The nanobody in this example covers a patch of its target built from a flexible N-terminal stretch, two helices, parts of neighboring strands and the loops between them. The patch offers exposed aromatic rings, several positively charged lysines and a few acidic side chains. The target is a putative plasmid replication protein from Mycoplasma, or possibly one domain of it. All structures and all binding outcomes here are computed predictions; none has been checked by experiment.

Target sequence: MSWQTSKQKEWCVISYPGESEHLDWKERLSKLPFIVKVATIIHDKDLDKNGNLKKLHRHSILCFEKDVDYTTAKTIIKQIFNIELIQPVYSIKKYYQYFTHSNQPNKFQYNSSKIEHLNGFNITEYR

Starting nanobody, the first reference: QVQLQESGGGLVQAGGSLRLSCAASGSTDNIFYMGWYRQAPGKEREQVAGISRDGNTDYADSVKGRFTISRDNDTVYLQMNSLKPEDTAVYYCAAVARSPDDEFDPELYWGQGTQVTVSS

A model of the two together, with the target as the first chain:
């Protein structure tokens, strides 16, 4: 099969607060019958290539307790964030750096204090 | 880049069947998931069915038991049985693929759509 395998624990999603994102997404996360560790940040100062303000959005990393495939991850993440477009994370360290844009010097730099960590997410466990 | 070409739409009587095809080309090695969405006039686009690389499938509740998604290499099929007038819509093939620059935004590709019309 030529397609990408996606069975893994680590997933990412972009959601849209104040638009399609569930207002109670943290409660939905807490009600899951299993633990999902989350790191998340809102980006409200990103610019497009024309210099116009991009729509406010949230980047989230989700770490499941077990490997899950694309359809399972999509179902669970849709319940939390109301988003179907998701991706497995191949480099959690790189994506976590992308939260602040520390690896994107030409973009707005967010303070790491804006990152929320839920259910025991700890970046130092990933090397 | 992924390109998607749909075929198989048309006019059919209620209770009838149609089979849609979607051929993916280009950078198909990057695909995680392909599926079918539909949009009826005046309504939002909604998911119908999808399939992952591992062959796992998902379906909208409104089509479970009547529609079957399957995959042969880079072509996905939607077998639509027991069609109802409510299934009338433009059906779009979609593919979710890994971004080639690894900016952690998956790429979403759409076909141009194929009309399905179910008459009573």

Numbering runs sequentially along each chain, so it does not follow antibody numbering schemes. In the starting model, the CDR1 loop of the binder lies over target residues Trp3, Gln4, Tyr70 and Tyr90. CDR2 faces Asp69, Thr71 and Lys74, and CDR3 reaches Leu85 to Gln87 and the helix bearing Lys94, Tyr95 and Tyr98. Each mutant below is compared with the reference, the best design so far.

## Ser52 to Ala with Asp102 to Thr

The first mutant changes CDR2 and CDR3 together. In the reference, binder Ser52 makes only slight contact with target Trp3, Asp69, Tyr70 and Thr71, and binder Asp102 has no lasting contact. The paired substitution seems to diminish predicted affinity, and by a large margin, so the reference stays. The model no longer places the binder reliably, leaving no new contacts to read. Alanine lacks serine's hydroxyl and threonine lacks aspartate's charge, but the modest starting contacts do not explain so large a loss, nor which change matters.

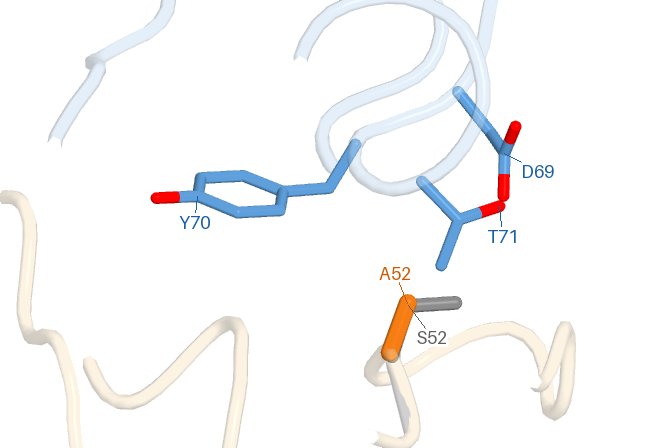
Binder Ser52 (gray) and its replacement Ala (orange), laid onto the earlier pose near target Asp69, Tyr70 and Thr71 (blue). In every panel, a dashed line is a polar contact in that particular model; the text counts only contacts that most of the models share.

## Asn56 to Asp

Binder Asn56, in CDR2, hydrogen-bonds to target Asp69 and lies against Asp69 and Thr71. The Asp56 variant is predicted to be a much weaker binder than the reference, which is kept. No dependable placement emerges for the variant. A likely reason is charge: the substitution sets a negative side chain beside the negative Asp69, where the neutral amide of asparagine could hydrogen-bond.

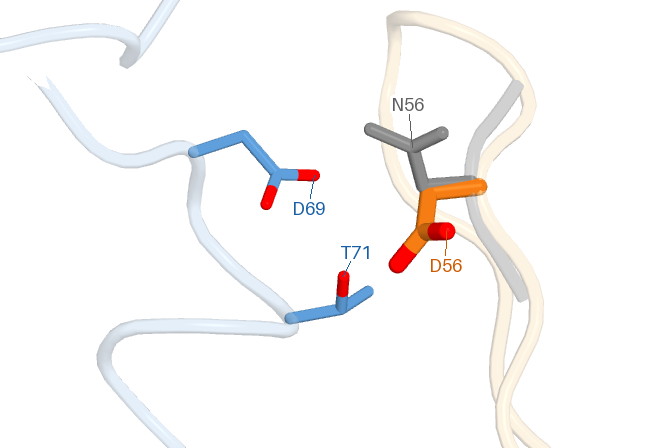
Binder Asn56 to Asp, laid onto the earlier pose, with target Asp69 and Thr71.

## Arg98 to Pro

Binder Arg98, in CDR3, rests against the ring of target Tyr90. Scored against the reference, the proline variant earns a predicted verdict of gain, a plain one, and becomes the new reference. Pro98 itself only grazes target Gln87, while binder Asp102 now hydrogen-bonds to target Tyr98. The contacts at position 98 do not account for the improvement; the new bond from Asp102 may contribute.

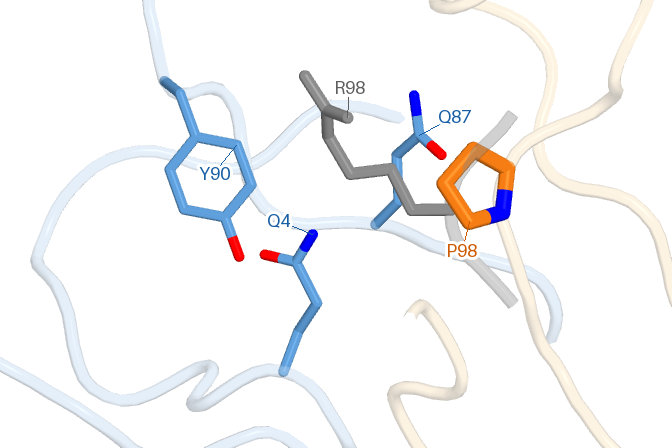
Binder Arg98 to Pro, with target Gln4, Gln87 and Tyr90.

## Ile31 to Leu with Tyr33 to Gln

Both substitutions fall in CDR1. Binder Ile31 nestles against target Trp3 and shares a backbone-to-backbone hydrogen bond with Gln4, while binder Tyr33 covers target Tyr70, Thr71 and Lys74. If the pair is introduced, binding to the target is predicted to weaken severely, and the reference is unchanged. The modelled complex loses its definition. Glutamine has no aromatic ring to set against Tyr70, which may be part of the cost, though the pair does not separate this from the effect of leucine.

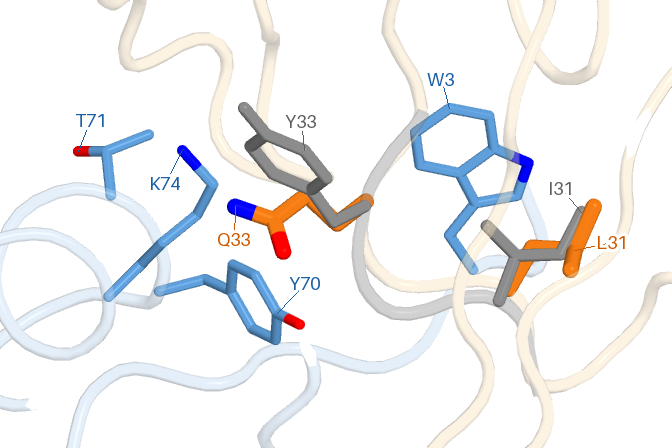
Binder Ile31 to Leu and Tyr33 to Gln, laid onto the earlier pose, with target Trp3, Tyr70, Thr71 and Lys74.

## Asn30 to Ser

Binder Asn30, also in CDR1, hydrogen-bonds to target Gln4. The substitution likely makes the binder neither tighter nor looser than the reference, according to the prediction, and it is not adopted. Ser30 keeps only a light touch on Gln4. The hydrogen bond seen before therefore appears to add little, perhaps because it lies among other contacts to the same residue.

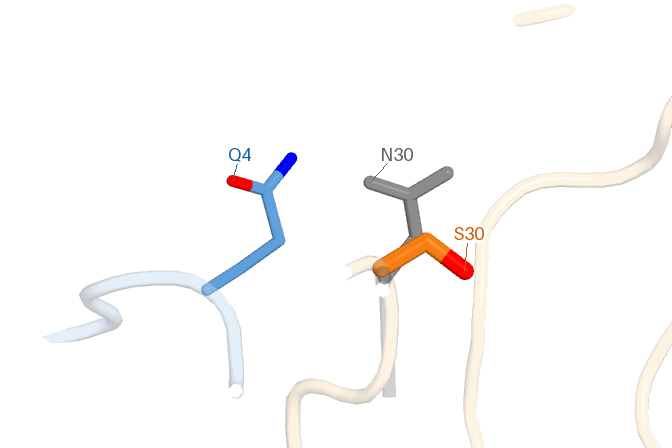
Binder Asn30 to Ser, with target Gln4.

## Glu103 to Gly with Pro106 to Tyr

This mutant alters two CDR3 positions. Binder Glu103 forms a salt bridge with target Lys94, lies along it, and hydrogen-bonds to Gln87 through its own backbone. Binder Pro106 sits against target Leu85, Ile86 and Gln87. Together the substitutions seem to diminish predicted affinity greatly, and the reference holds. The variant has no trustworthy pose. Glycine cannot supply the negative charge that faced Lys94, and tyrosine is much bulkier than proline; either could contribute, and the pair does not say which dominates.

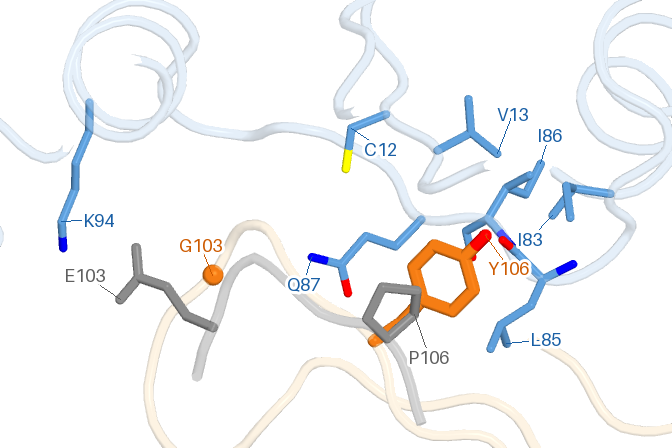
Binder Glu103 to Gly and Pro106 to Tyr, laid onto the earlier pose, with target Leu85, Ile86, Gln87 and Lys94 among the residues drawn.

## Phe32 to Leu with Asp58 to Gln

Binder Phe32, in CDR1, is surrounded by target Gln4, Tyr70, Gln87, Pro88 and Tyr90. Binder Asp58, in CDR2, touches Thr71 and forms a salt bridge with Lys74. The double variant is predicted to be a far weaker binder than the reference, which remains in place. Its position on the target cannot be modelled with confidence. Leucine gives up an aromatic ring and glutamine gives up a negative charge, both plausible losses, but their shares are unknown.

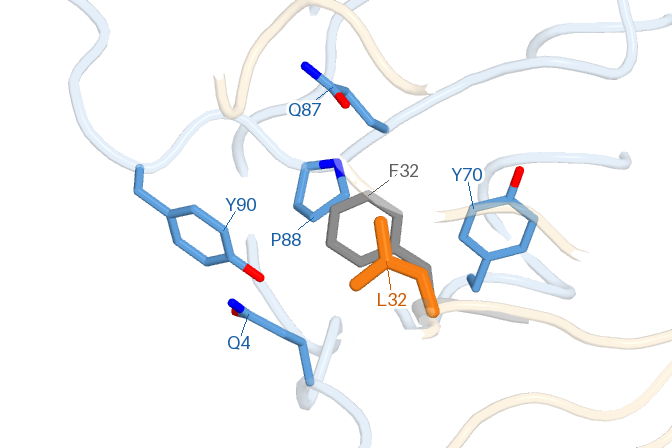
Binder Phe32 to Leu, laid onto the earlier pose, with target Gln4, Tyr70, Gln87, Pro88 and Tyr90.

## Asp58 to Glu with Asp105 to Glu

Here two aspartates are each lengthened by one carbon. Binder Asp58 touches target Thr71 and forms a salt bridge with Lys74; binder Asp105, in CDR3, lies against Ile14. Scored as a pair, they receive a predicted verdict of gain, again a plain one, and the double mutant becomes the reference. Glu58 keeps both of its predecessor's contacts. Glu105 still meets Ile14, adds contact with His59 and hydrogen-bonds to Tyr98. Elsewhere, binder Gln47 gains a hydrogen bond to Lys74 and Asp102 settles against Tyr98, while Tyr37 loses its bond to Glu84 and Glu103 its salt bridge with Lys94. The longer reach of Glu105 probably helps, although the pair does not prove it.

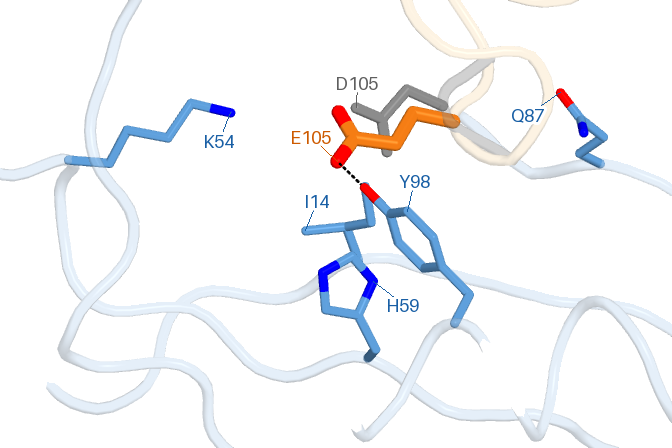
Binder Asp105 to Glu, with target Ile14, Lys54, His59, Gln87 and Tyr98.

## Tyr33 to Asn

Position 33 is now tested alone. In the current reference, binder Tyr33 lies against target Tyr70 and Thr71. If asparagine is introduced, binding to the target is predicted to weaken, plainly though not drastically, and the reference stands. Asn33 still meets Tyr70 but loses Thr71. The smaller, polar side chain likely covers less of this surface than an aromatic ring does.

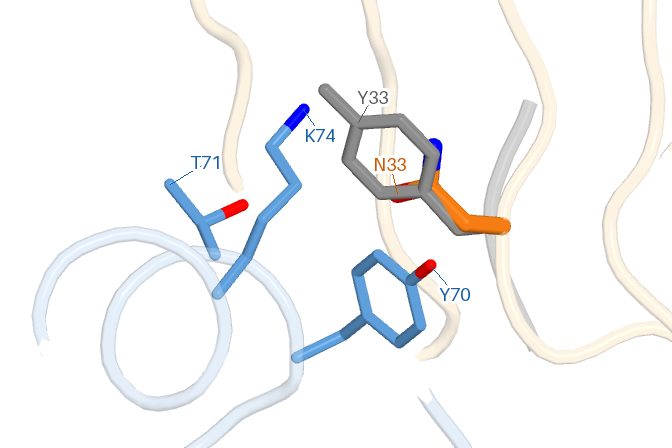
Binder Tyr33 to Asn, with target Tyr70, Thr71 and Lys74.

## Glu103 to Ser with Phe104 to His

Binder Glu103 now contributes only a backbone hydrogen bond to target Gln87. Its neighbor Phe104 presses against Lys94, Tyr95 and Tyr98. This pair likely makes the binder much looser than the reference, by prediction, and is set aside. No settled arrangement is found for it. Histidine is aromatic but more polar than phenylalanine, which may suit these tyrosines less well; the serine could also matter.

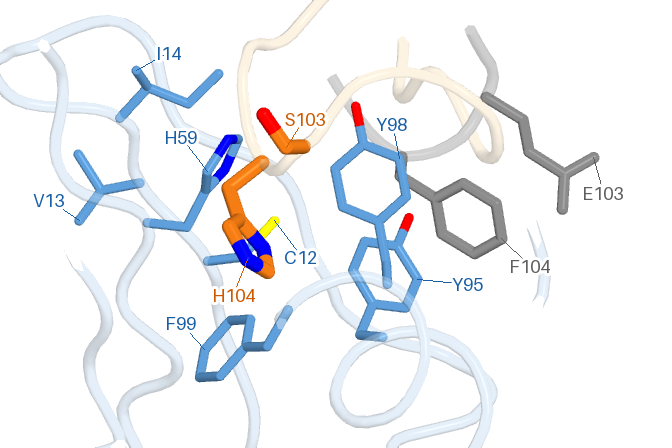
Binder Glu103 to Ser and Phe104 to His, laid onto the earlier pose, with target Ile14, His59, Tyr95 and Tyr98 among the residues drawn.

## Thr28 to Tyr with Ser52 to Tyr

Two small polar residues give way to large aromatic ones. Binder Thr28, in CDR1, lightly meets target Ser2 and Trp3, while binder Ser52 hydrogen-bonds to Asp69. The pair seems to diminish predicted affinity heavily, so the reference is retained. The model gives no reliable view of the new side chains. Added bulk may be hard to fit in a closely packed interface, but the result does not show which tyrosine is at fault.

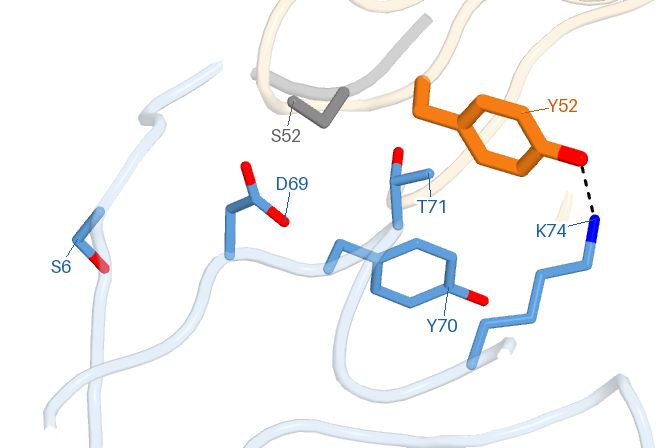
Binder Ser52 to Tyr, with target Ser6, Asp69, Tyr70, Thr71 and Lys74.

## Phe104 to Gln with Glu105 to Asn

Binder Phe104 covers target Lys94, Tyr95 and Tyr98; binder Glu105 touches Ile14 and His59 and hydrogen-bonds to Tyr98. The double variant is predicted to be a far weaker binder than the reference, which is kept. The binder is modelled in a different place. Gln104 now meets Ile35, with a backbone-to-backbone hydrogen bond, and Asn105 lies on Lys66 and hydrogen-bonds to the backbone of Glu65, Lys66 and Asp67. Losing the aromatic ring probably weakens the hold on the original site, though the shorter, uncharged Asn105 may share the blame.

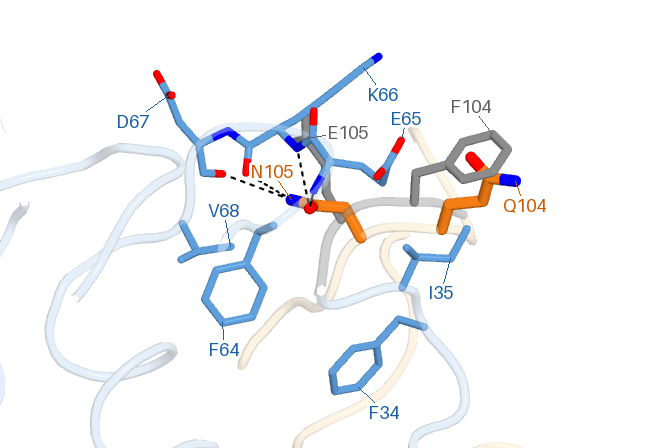
Binder Phe104 to Gln and Glu105 to Asn, with the old binder laid onto the new pose, near target Ile35, Glu65, Lys66 and Asp67.

## Asp101 to Tyr with Glu103 to Met

Binder Asp101, in CDR3, forms a salt bridge with target Lys49, and Glu103 offers its backbone hydrogen bond to Gln87. Scored together, the substitutions draw a predicted verdict of loss, a large one, and the reference does not change. Tyr101 only skims Lys49 and Lys107, whereas Met103 retains the backbone bond. The whole pose shifts: binder Phe32 loses Tyr90 and Val76 loses Trp3. Tyrosine cannot replace aspartate's charge opposite Lys49, a likely part of the cost.

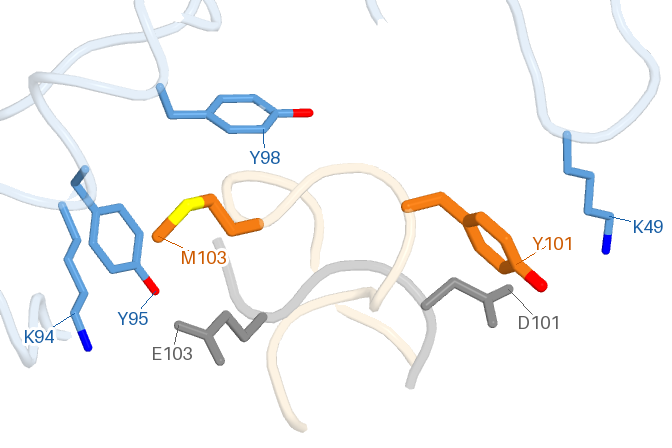
Binder Asp101 to Tyr and Glu103 to Met, with target Lys49, Lys94, Tyr95 and Tyr98.

## Asp29 to Leu with Tyr33 to Trp

Binder Asp29, in CDR1, shares a backbone-to-backbone hydrogen bond with target Gln4, and Tyr33 lies against Tyr70 and Thr71. If both substitutions are introduced, binding to the target is predicted to weaken plainly, and the reference stays. Leu29 keeps the backbone bond and adds contact with Ser2. Trp33 holds Tyr70 but not Thr71, and the distant Glu105 loses His59. Tryptophan's greater size may fit less well here, but the pairing leaves this uncertain.

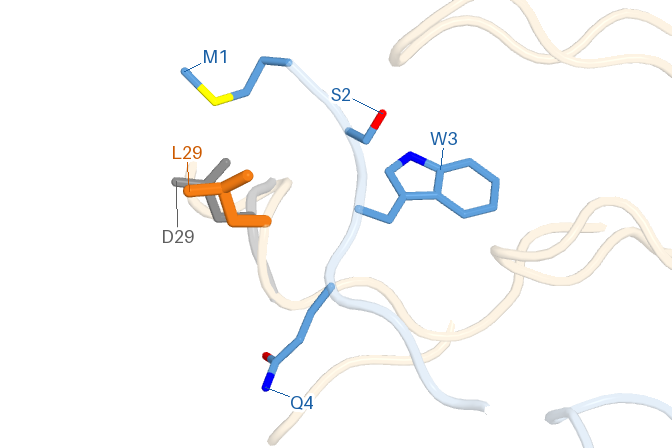
Binder Asp29 to Leu, with target Met1, Ser2, Trp3 and Gln4.

## Thr28 to Met with Arg53 to Tyr

Binder Thr28 lightly meets target Ser2 and Trp3. Binder Arg53, in CDR2, lies over Trp3, Gln4 and Thr5, and its side chain hydrogen-bonds to the backbone of Trp3. The pair likely makes the binder looser than the reference, a plain predicted loss, and is not kept. Met28 finds no steady partner. Tyr53 covers the same three residues without the hydrogen bond, and binder Ser52 and Glu105 lose their contacts with Asp69 and His59. The missing bond from Arg53 is a reasonable, though unisolated, cause.

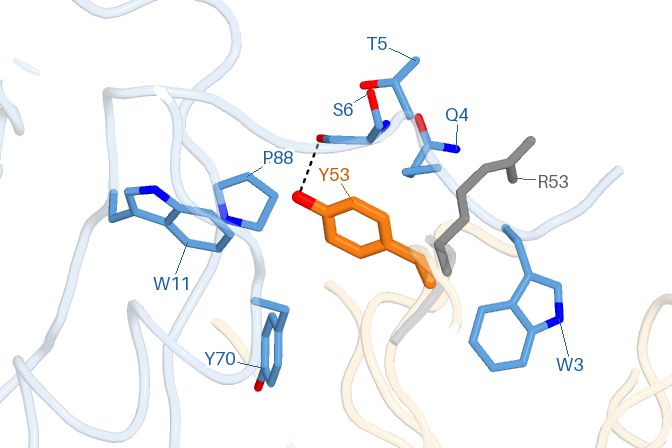
Binder Arg53 to Tyr, with target Trp3, Gln4, Thr5 and Tyr70 among the residues drawn.

## Asn56 to Arg

Position 56 returns, this time with a positive charge. Binder Asn56 hydrogen-bonds to target Asp69 and lies against it. The substitution seems to diminish predicted affinity, plainly but not drastically, and the reference remains. Arg56 does form a salt bridge with Asp69 and also touches Thr71. However, binder Ser52 loses its hydrogen bond to Asp69, and Glu105 loses His59. The contacts at position 56 alone would not suggest a loss; the larger side chain may disturb its neighbors.

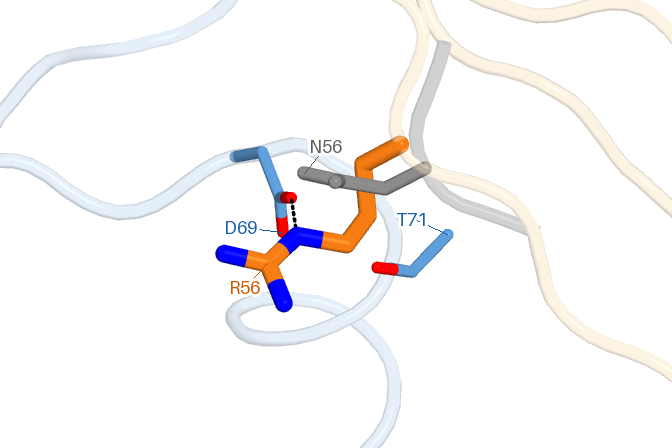
Binder Asn56 to Arg, with target Asp69 and Thr71.

## The resulting design

The best design overall is the mutant with Glu58 and Glu105, built on the earlier Pro98 variant. It is predicted to bind far better than the starting nanobody.

Final sequence: QVQLQESGGGLVQAGGSLRLSCAASGSTDNIFYMGWYRQAPGKEREQVAGISRDGNTEYADSVKGRFTISRDNDTVYLQMNSLKPEDTAVYYCAAVAPSPDDEFEPELYWGQGTQVTVSS

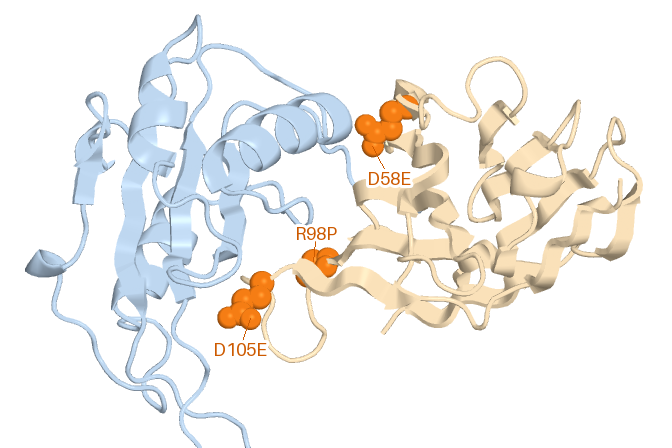
The whole final complex, target in pale blue and binder in pale orange, with the changed side chains Glu58, Pro98 and Glu105 as orange spheres.

## What this target wants from a binder

The predictions favor aromatic side chains at binder positions 32, 33 and 104, facing target Tyr70, Tyr90, Tyr95 and Tyr98. The evidence is clearest at 33, where asparagine alone costs binding; even tryptophan does not improve on tyrosine there, though it was tried only with a second change. At 32 and 104, every replacement came with a partner.

Acidic side chains suit positions facing lysines: glutamate at 58 near Lys74 and aspartate at 101 near Lys49. Glutamate at 105 also looks favorable, reaching Ile14, His59 and Tyr98. These lessons too rest on paired changes. Position 103 is best left as glutamate, since each paired replacement there is predicted to cost heavily, for reasons the contacts do not settle.

Opposite Asp69, the predictions favor neutral asparagine at 56: aspartate is much worse, and arginine is worse despite its salt bridge. Nearby, serine at 52 and arginine at 53 are sensibly retained. Proline is preferred to arginine at 98, while position 30 tolerates serine. Above all, the predictions advise against adding negative charge beside Asp69, removing aromatic surface near the tyrosines, or trusting one new contact to outweigh disturbance elsewhere.